Researcher: An exposed phenylalanine near the end of a helix marks this site on a nuclear transport factor 2 family protein from Microbacteriaceae.

The target sequence is: MPSISAALRDLLGATDLTVEDALTRHVADDYRQSTDGTWIDRAAFAAQLTQLRGFVEHIDIEVKGELTQGASYAERHVITVTGRDGSTGSQEVYLFGEIAADGRFAWLEELTRALPTA

The starting nanobody is: EVQLVESGGGVVQPGRSLRLSCAASGFTFSNYIMHWVRQAPGKGLEWIGNILPGNFEFYNPSLKSLVTISRDDSTNTLYLQMNSLRAEDTAIYYCARDLADENRKENTYDSWGKGTLVTVSS

Backbone model:
Amino acid sequence: MPSISAALRDLLGATDLTVEDALTRHVADDYRQSTDGTWIDRAAFAAQLTQLRGFVEHIDIEVKGELTQGASYAERHVITVTGRDGSTGSQEVYLFGEIAADGRFAWLEELTRALPTA
Amino acid sequence: EVQLVESGGGVVQPGRSLRLSCAASGFTFSNYIMHWVRQAPGKGLEWIGNILPGNFEFYNPSLKSLVTISRDDSTNTLYLQMNSLRAEDTAIYYCARDLADENRKENTYDSWGKGTLVTVSS
């Protein structure tokens, strides 16, 4: 079963995978995603991940709920990101998407809400 | 050529709010982490915060209750909202583009604007 936490750890966490290897493992070749109404394709997401990897030191994901029914996938989580400079940021994320026949994510649509950090 | 142009600075009374803008061109703005940094007279650079692709916001802990960073990828514009301004907020405010290097250990910037001066004075 695909897992957003496993995908995010391979994409942004402590990993030996390149961005492209992590994407190939977790998302379809024609993958696209939306964050707060703005859609990007797989190539744009890869470029963003390269930038993010230069900043992100650690991620912590607390899954609040997860549902899979057929190809449909839904999750609510809180993600906390620690930057290499020691700064932290948190978001509550609601996402909905589709799992492709090969078990990779075909697309994801996210709504985000910034959370206060400690 | 990468260009970052800050605007919105000026003289403002203590306790007021101010919104700064940074117009970006010459690169795919939506792919980059963008920072705000300031320099008060006679002081070093002070990191204010950043905003990531996907709109994650990170703030200097000493400033997080006073500022909000946002971006509009459709207009290639970065914003800094400052509230309850104090005399100590007098500074030149810069926007900066993050260096995309997954091996770095600290915030590193490869492009800067010329800055916009904010003076908090009665």
């Amino acid at each position: 079963m695909p897992s957003i936490s496993a995908a995010l750890r391979d994409l942004l966490g402590a990993t030996d995978l390149t961005v492209e290897d992590a994407l190939t493992r977790h998302v379809a070749d024609d993958y696209r995603q939306s964050t707060d109404g703005t859609w990007i394709d797989r190539a744009a997401f890869a470029a963003q991940l390269t930038q993010l990897r230069g900043f992100v030191e650690h991620i912590d994901i607390e899954v609040k709920g997860e549902l899979t029914q057929g190809a449909s996938y839904a999750e609510r989580h809180v993600i906390t990101v620690t930057g290499r400079d020691g700064s932290t940021g948190s978001q509550e994320v609601y996402l909905f998407g589709e799992i492709a026949a090969d078990g990779r994510f075909a697309w994801l649509e996210e709504l985000t809400r910034a959370l206060p950090t400690a | 050529e990468v260009q970052l142009v800050e605007s919105g600075g000026g003289v403002v009374q203590p306790g007021r709010s101010l919104r700064l803008s940074c117009a970006a061109s010459g690169f795919t703005f939506s792919n980059y982490i963008m920072h705000w940094v300031r320099q008060a007279p006679g002081k070093g650079l002070e990191w204010i915060g950043n905003i990531l692709p996907g709109n994650f916001e990170f703030y200097n802990p000493s400033l997080k209750s006073l500022v909000t960073i946002s971006r509009d990828d459709s207009t290639n514009t970065l914003y800094l909202q400052m509230n309850s301004l104090r005399a100590e907020d007098t500074a030149i405010y810069y926007c900066a583009r993050d260096l995309a290097d997954e091996n770095r250990k600290e915030n590193t910037y490869d492009s800067w604007g010329k800055g916009t001066l904010v003076t908090v004075s009665s």

How do they meet?

Modeller: The structures and outcomes here are all predictions, with no measurements behind them. Numbering runs sequentially along each chain, without an antibody scheme. That phenylalanine, target F55, lies against binder I33 in CDR1 and binder L52 and F58 in CDR2. CDR2 also covers the target's strands around V81 and Q91, while CDR3 reaches its loop at R84 and D85.

Researcher: Does L99D in the binder confer improved recognition of the target?

Modeller: No; predicted recognition is unaffected, and the starting design remains the running best. This CDR3 leucine only grazes target Q51, and aspartate finds no lasting partner. Contacts from binder I33 to target L52 and binder E102 to target R53 disappear without evident cost.

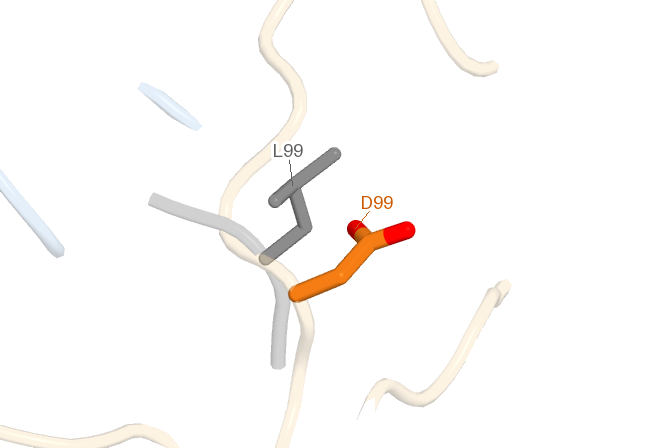
L99D, with the old side chain gray and the new one orange; target residues, blue in close-ups, are too distant to appear. In every panel, a dashed line is a polar contact in that particular model; the text follows the consensus of the predictions, so the two can differ.

Researcher: Do N31D and A100E together leave affinity intact?

Modeller: No, predicted affinity drops sharply. Binder N31 rests against A47 and Q48 of the target helix, and binder A100 against target Q51. With both acidic, the nanobody cannot be placed reliably, and this trial cannot apportion the blame.

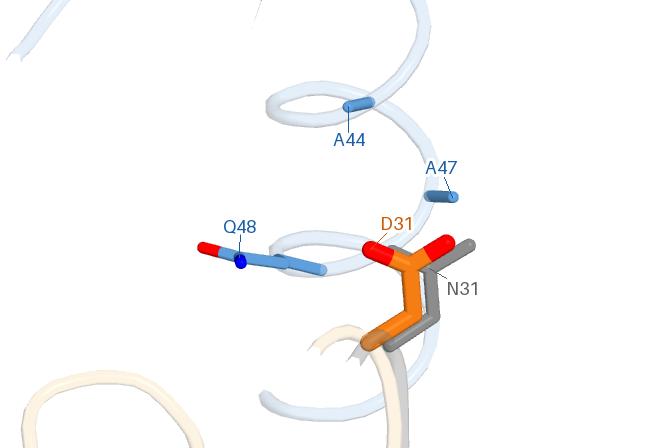
N31D beside target A44, A47 and Q48.

Researcher: Does A100E alone weaken the interaction?

Modeller: Yes, it weakens the modelled interaction. Glutamate touches target Q51 just as alanine does, so the contacts don't explain the loss. The previous pair fares worse still, suggesting that N31D adds harm there.

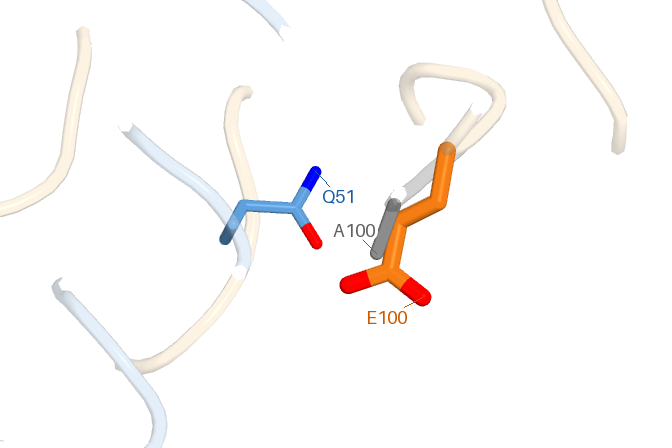
A100E beside target Q51.

Researcher: Would a variant with S30D, N55D and E106D outcompete the running best?

Modeller: No, it is expected to lose badly. Originally, binder S30 has a backbone hydrogen bond to target Q48, binder N55 skims target D36 and Q91, and binder E106 skims target R84. The variant has no dependable placement. An aspartate near target D36 might be repelled, but that substitution is not isolated.

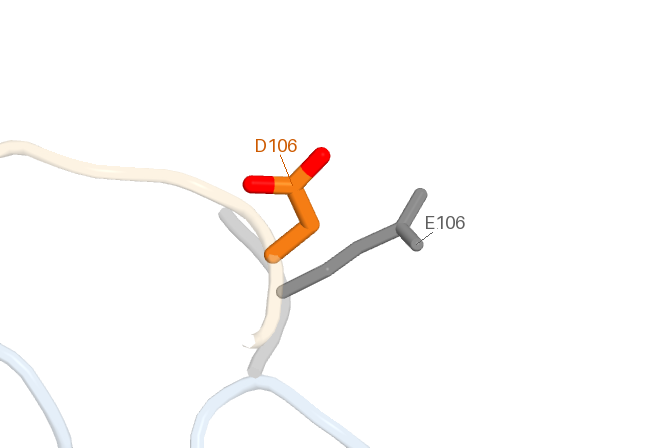
E106D, with the variant laid onto the earlier design's pose and no target residue near enough to draw.

Researcher: Do Y32H, G54L and A100S improve recognition?

Modeller: Yes, predicted recognition improves, and all three enter the running best. Leucine at binder position 54 keeps glycine's backbone hydrogen bond to target Q91 and adds packing against target T35, F45 and L52. Histidine touches target Q51 more lightly than tyrosine, while serine meets target G54 instead of Q51. Binder D101 and E102 also gain contact with target T50, though binder F56 loses target G89 and S90. Covering a hydrophobic patch with leucine is a plausible benefit, but the credit belongs to the group.

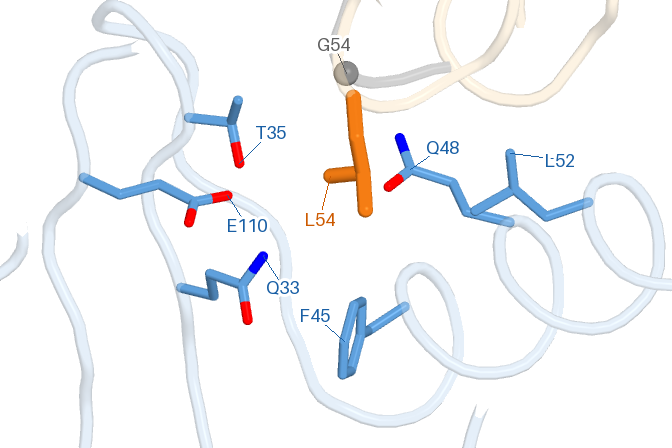
G54L among target Q33, T35, F45, Q48, L52 and E110.

Researcher: Does F56R leave affinity intact?

Modeller: No, computed affinity falls steeply. This CDR2 phenylalanine lies across target I79, V81 and Q91, and with arginine no reliable complex emerges. A charged group probably suits that largely nonpolar strand surface poorly.

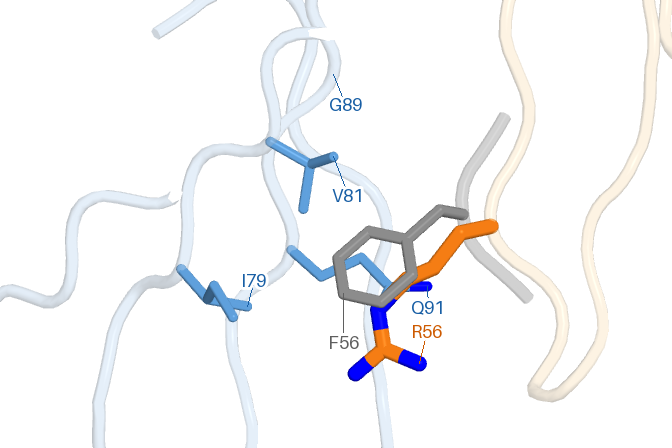
F56R with target I79, V81, G89 and Q91.

Researcher: Do F29D, F56I and N103S weaken the interaction?

Modeller: No, the predicted interaction is essentially unaffected, and none is kept. Binder positions 29 and 103 have no persistent target contact before or after. Isoleucine retains target V81 but loses I79 and Q91, while hydrogen bonds appear from binder I33 to target Q51 and binder D73 to target T38. A smaller hydrophobic residue seems tolerable at 56, at least in this company.

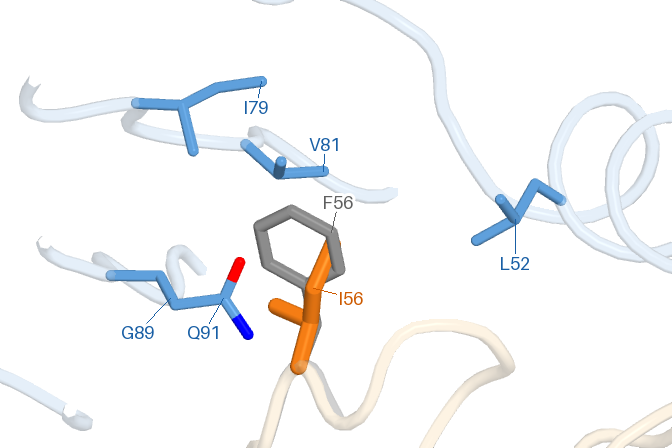
F56I with target L52, I79, V81, G89 and Q91.

Researcher: Would the D101E variant outcompete the running best?

Modeller: Plausibly not; they are predicted to be evenly matched, so aspartate stays. The longer CDR3 side chain leaves target T50 and just brushes target G54. Binder E102 loses its backbone bond with target T50 and its salt bridge with target R53, perhaps offset by a new hydrogen bond from binder S100 to target Q51.

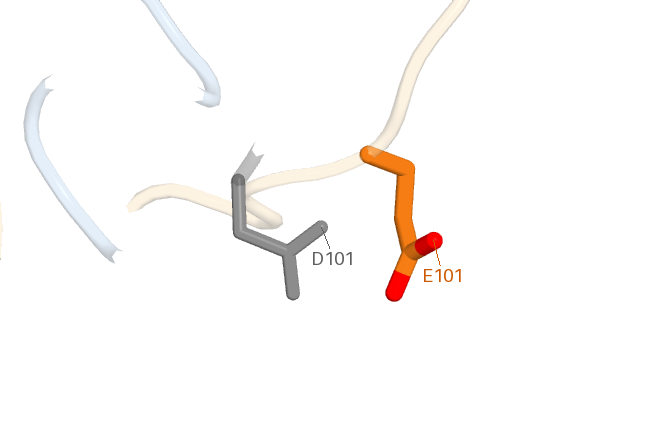
D101E, with the old binder laid onto the new pose and no target residue near enough to draw.

Researcher: Do N31S, L52V and N55Q improve recognition?

Modeller: No, modelled recognition worsens greatly. Binder position 31 still skims the helix, and valine still meets target L52 and F55. Glutamine keeps the backbone bond to target Q91 but loses asparagine's hydrogen bond to target D36, and binder L54 parts from target T35. The longer amide may fit poorly, although the other substitutions could contribute.

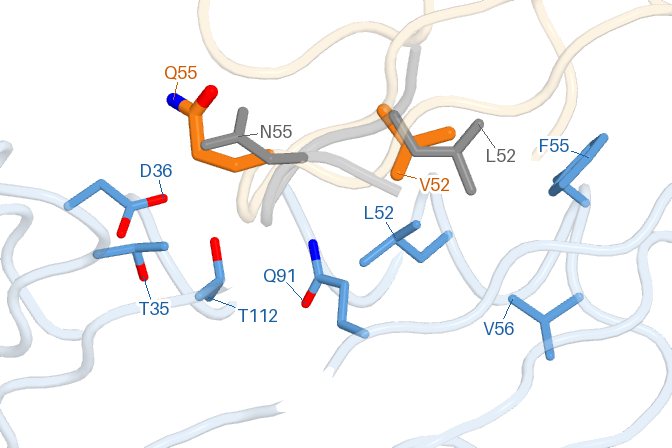
N55Q and L52V with target T35, D36, L52, F55 and Q91.

Researcher: Does S30A leave affinity intact?

Modeller: Yes, predicted affinity is intact, though the substitution is not adopted. This CDR1 position bonds to target Q48 through its backbone, which alanine does too, so the serine hydroxyl appears dispensable.

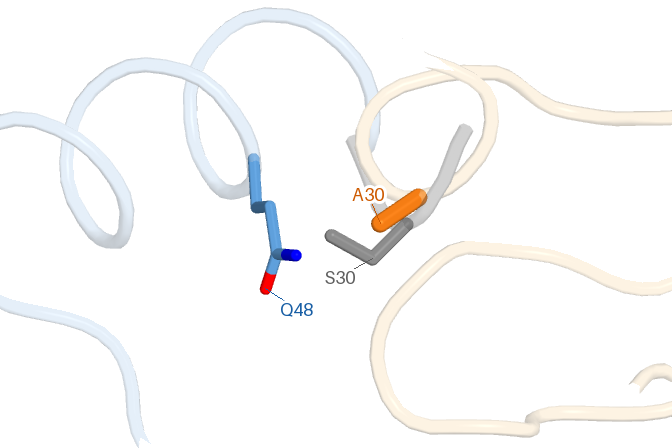
S30A beside target Q48.

Researcher: Do L52V and E106D weaken the interaction?

Modeller: Yes, the computed interaction weakens. Valine keeps leucine's partners, target L52 and F55, while the shorter acid in CDR3 loses a glancing contact with target R84. Valine may fill the space less snugly, but the contacts don't settle the cause.

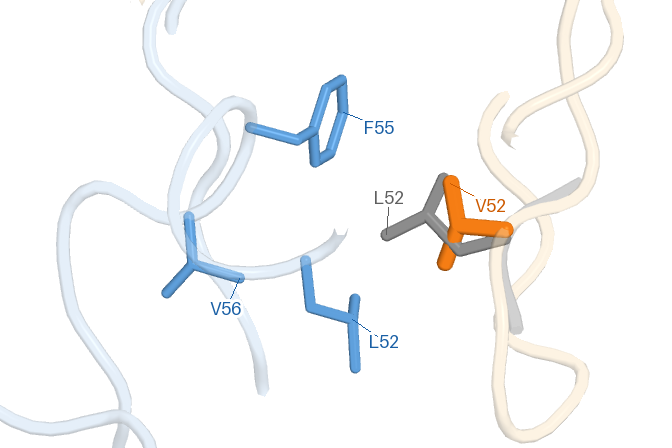
Binder L52V against target L52, F55 and V56.

Researcher: Would the F58M variant outcompete the running best?

Modeller: Yes, the prediction is that it would, and it becomes the running best. Methionine in CDR2 keeps the ring's contacts with target F55, V81, S87 and T88, losing G89. It gains no partner, so the benefit may come from a flexible hydrophobic chain settling better between helix and strands.

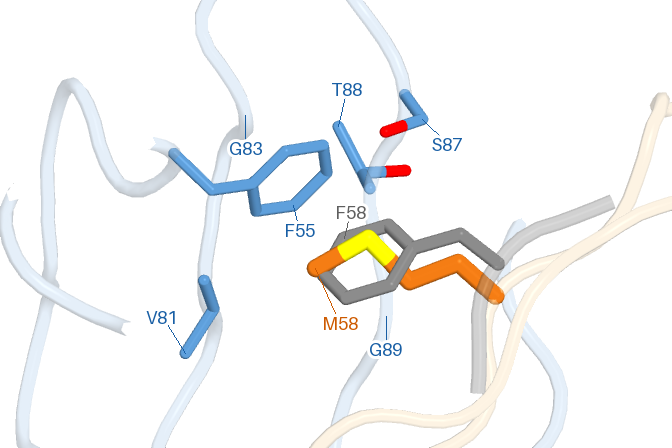
F58M among target F55, V81, G83, S87, T88 and G89.

Researcher: Does S100E improve recognition?

Modeller: No; predicted recognition is about the same, and serine stays. Serine has a backbone bond to target Q51 and touches target G54, whereas glutamate simply leans on Q51. Some neighbouring contacts with the helix also go. Since A100E hurts the starting design, glutamate's effect seems to depend on its surroundings and on what it replaces.

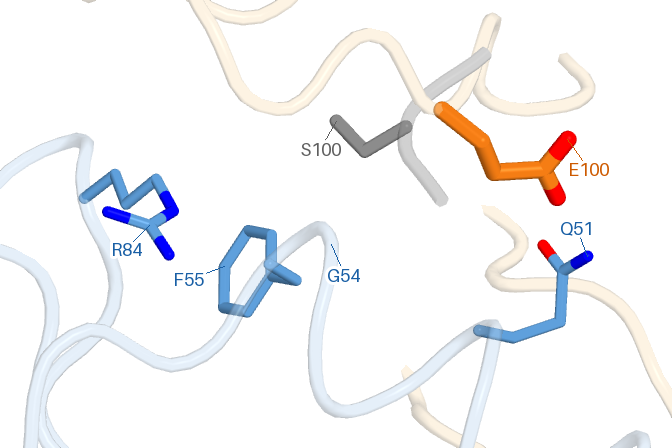
S100E with target Q51, G54, F55 and R84.

Researcher: Do I33V and D101E leave affinity intact?

Modeller: Predicted affinity actually increases, and both join the running best. Valine keeps target F55 and releases Q51. Binder position 101 trades contact with target T50 for a backbone-to-backbone hydrogen bond with target G54. Other CDR3 backbone bonds to target T50 and Q51 vanish as binder E102 and R104 settle against target R84. D101E alone is neutral in an earlier background, so the gain may come from valine or from the combination.

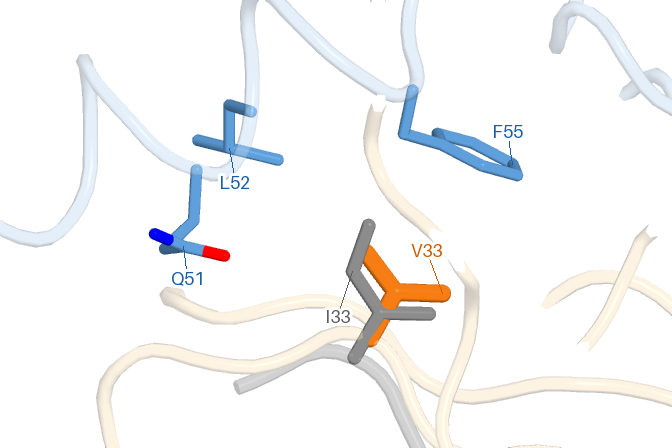
I33V beside target Q51, L52 and F55.

Researcher: Do N31R and F56M weaken the interaction?

Modeller: Yes, they are predicted to weaken it. Arginine keeps target A47 but loses Q48, and methionine keeps target V81, G89 and Q91 but loses S90. Binder L54 also slips off target T35. Thinner packing could explain the result, with either substitution responsible.

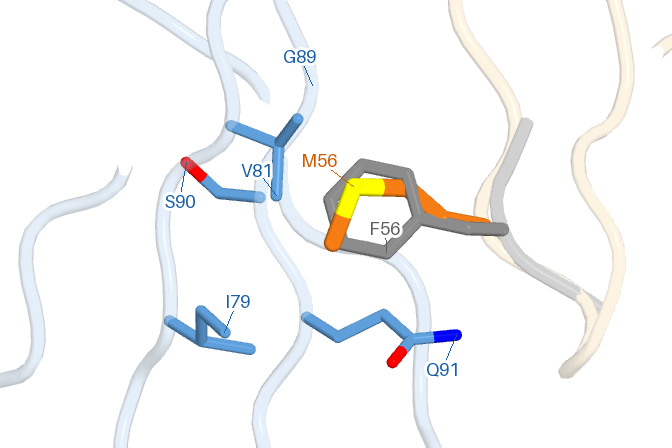
F56M with target I79, V81, G89, S90 and Q91.

Researcher: Would a variant with F56I, M58H and S100A outcompete the running best?

Modeller: No, it is expected to lose by a wide margin. Isoleucine holds only target Q91, giving up V81, G89 and S90. Histidine keeps methionine's partners, and alanine still touches target G54. Because F56I is tolerated in another combination, the trouble may be polar histidine against target F55 and V81, or the simultaneous change of neighbouring hydrophobic residues.

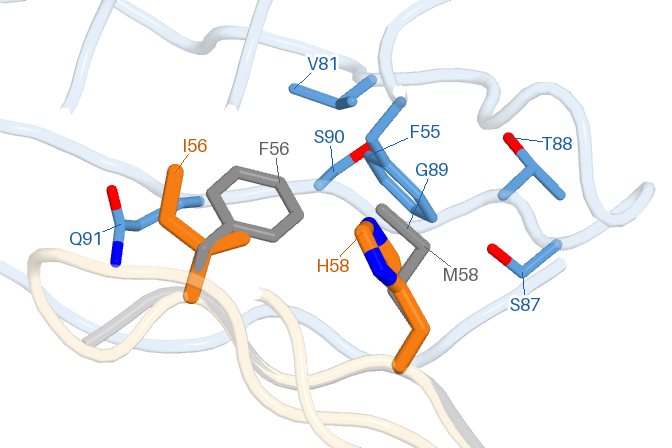
M58H and F56I with target F55, V81 and the strand from S87 to Q91.

Researcher: Does D98V improve recognition?

Modeller: No, predicted recognition is far worse. This CDR3 aspartate rests against target F55, close to the like-charged target D85. Valine removes that possible repulsion but makes no lasting contact. Binder E101 loses its bond with target G54, and binder E102 and R104 lose their packing against target R84, suggesting that aspartate supports the loop's shape.

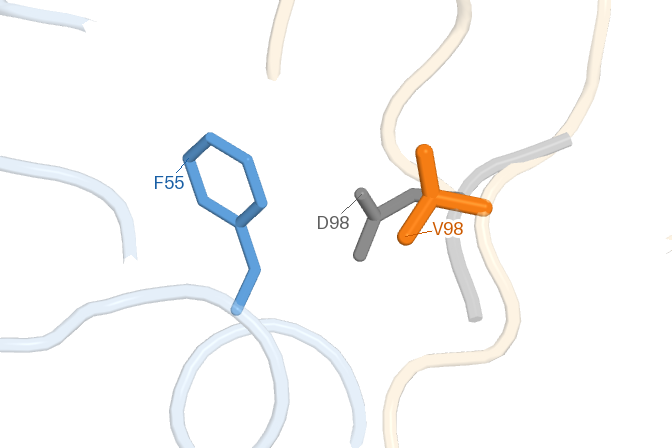
D98V beside target F55.

Researcher: Do N55Q and F56R leave affinity intact?

Modeller: No, modelled affinity drops heavily. Asparagine bonds to target D36 and Q91, and phenylalanine covers target V81 and G89 through Q91, whereas the variant has no trustworthy bound arrangement. This echoes F56R alone, leaving glutamine's share unknown.

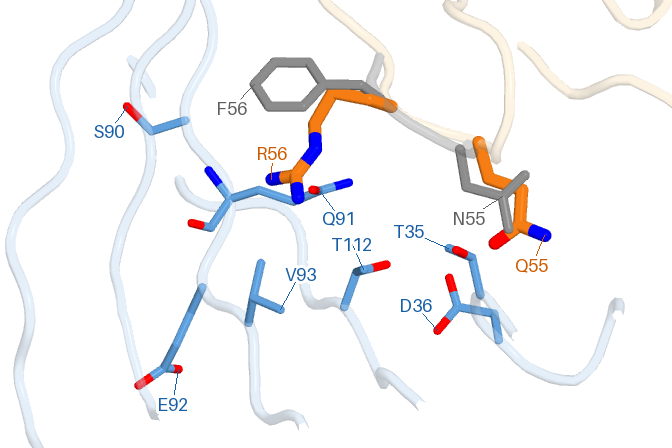
F56R and N55Q, laid onto the earlier design's pose, with target T35, D36, S90 and Q91.

Researcher: Which design comes out best overall?

Modeller: The one carrying Y32H, I33V, G54L, F58M, A100S and D101E. It is predicted to bind far better than the start, with a confidently modelled interface.

Its sequence is: EVQLVESGGGVVQPGRSLRLSCAASGFTFSNHVMHWVRQAPGKGLEWIGNILPLNFEMYNPSLKSLVTISRDDSTNTLYLQMNSLRAEDTAIYYCARDLSEENRKENTYDSWGKGTLVTVSS

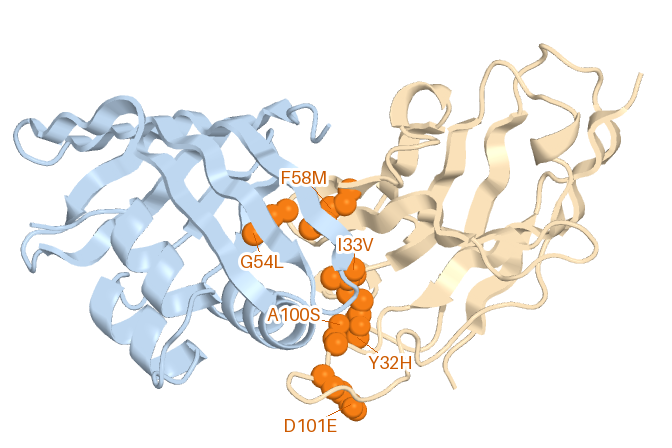
The final complex, with the target pale blue, the binder pale orange and side chains that differ from the start as orange spheres.

Researcher: What does this target want from a binder?

Modeller: The predictions favor hydrophobic cover over target F55 and the adjoining strands. Binder V33, L52 and M58 surround that phenylalanine, with methionine at 58 the only gain isolated to one substitution. Binder L54 reaches target T35 and F45, and binder F56 covers target V81 and Q91.

Around that core, they favor polar partners: binder N31 against target A47 and Q48, binder H32 at target Q51, and binder N55 at target D36, although these positions change only in groups. Binder D98 is worth keeping despite the nearby like charge, apparently because it holds CDR3 against target G54 and R84. Binder positions 30 and 99 look more forgiving.

The predictions argue most directly against arginine at binder position 56 and valine at 98, and against glutamate at 100 in the starting design. More tentatively, they disfavor shortening binder L52, replacing binder N31 or N55, and putting histidine at 58.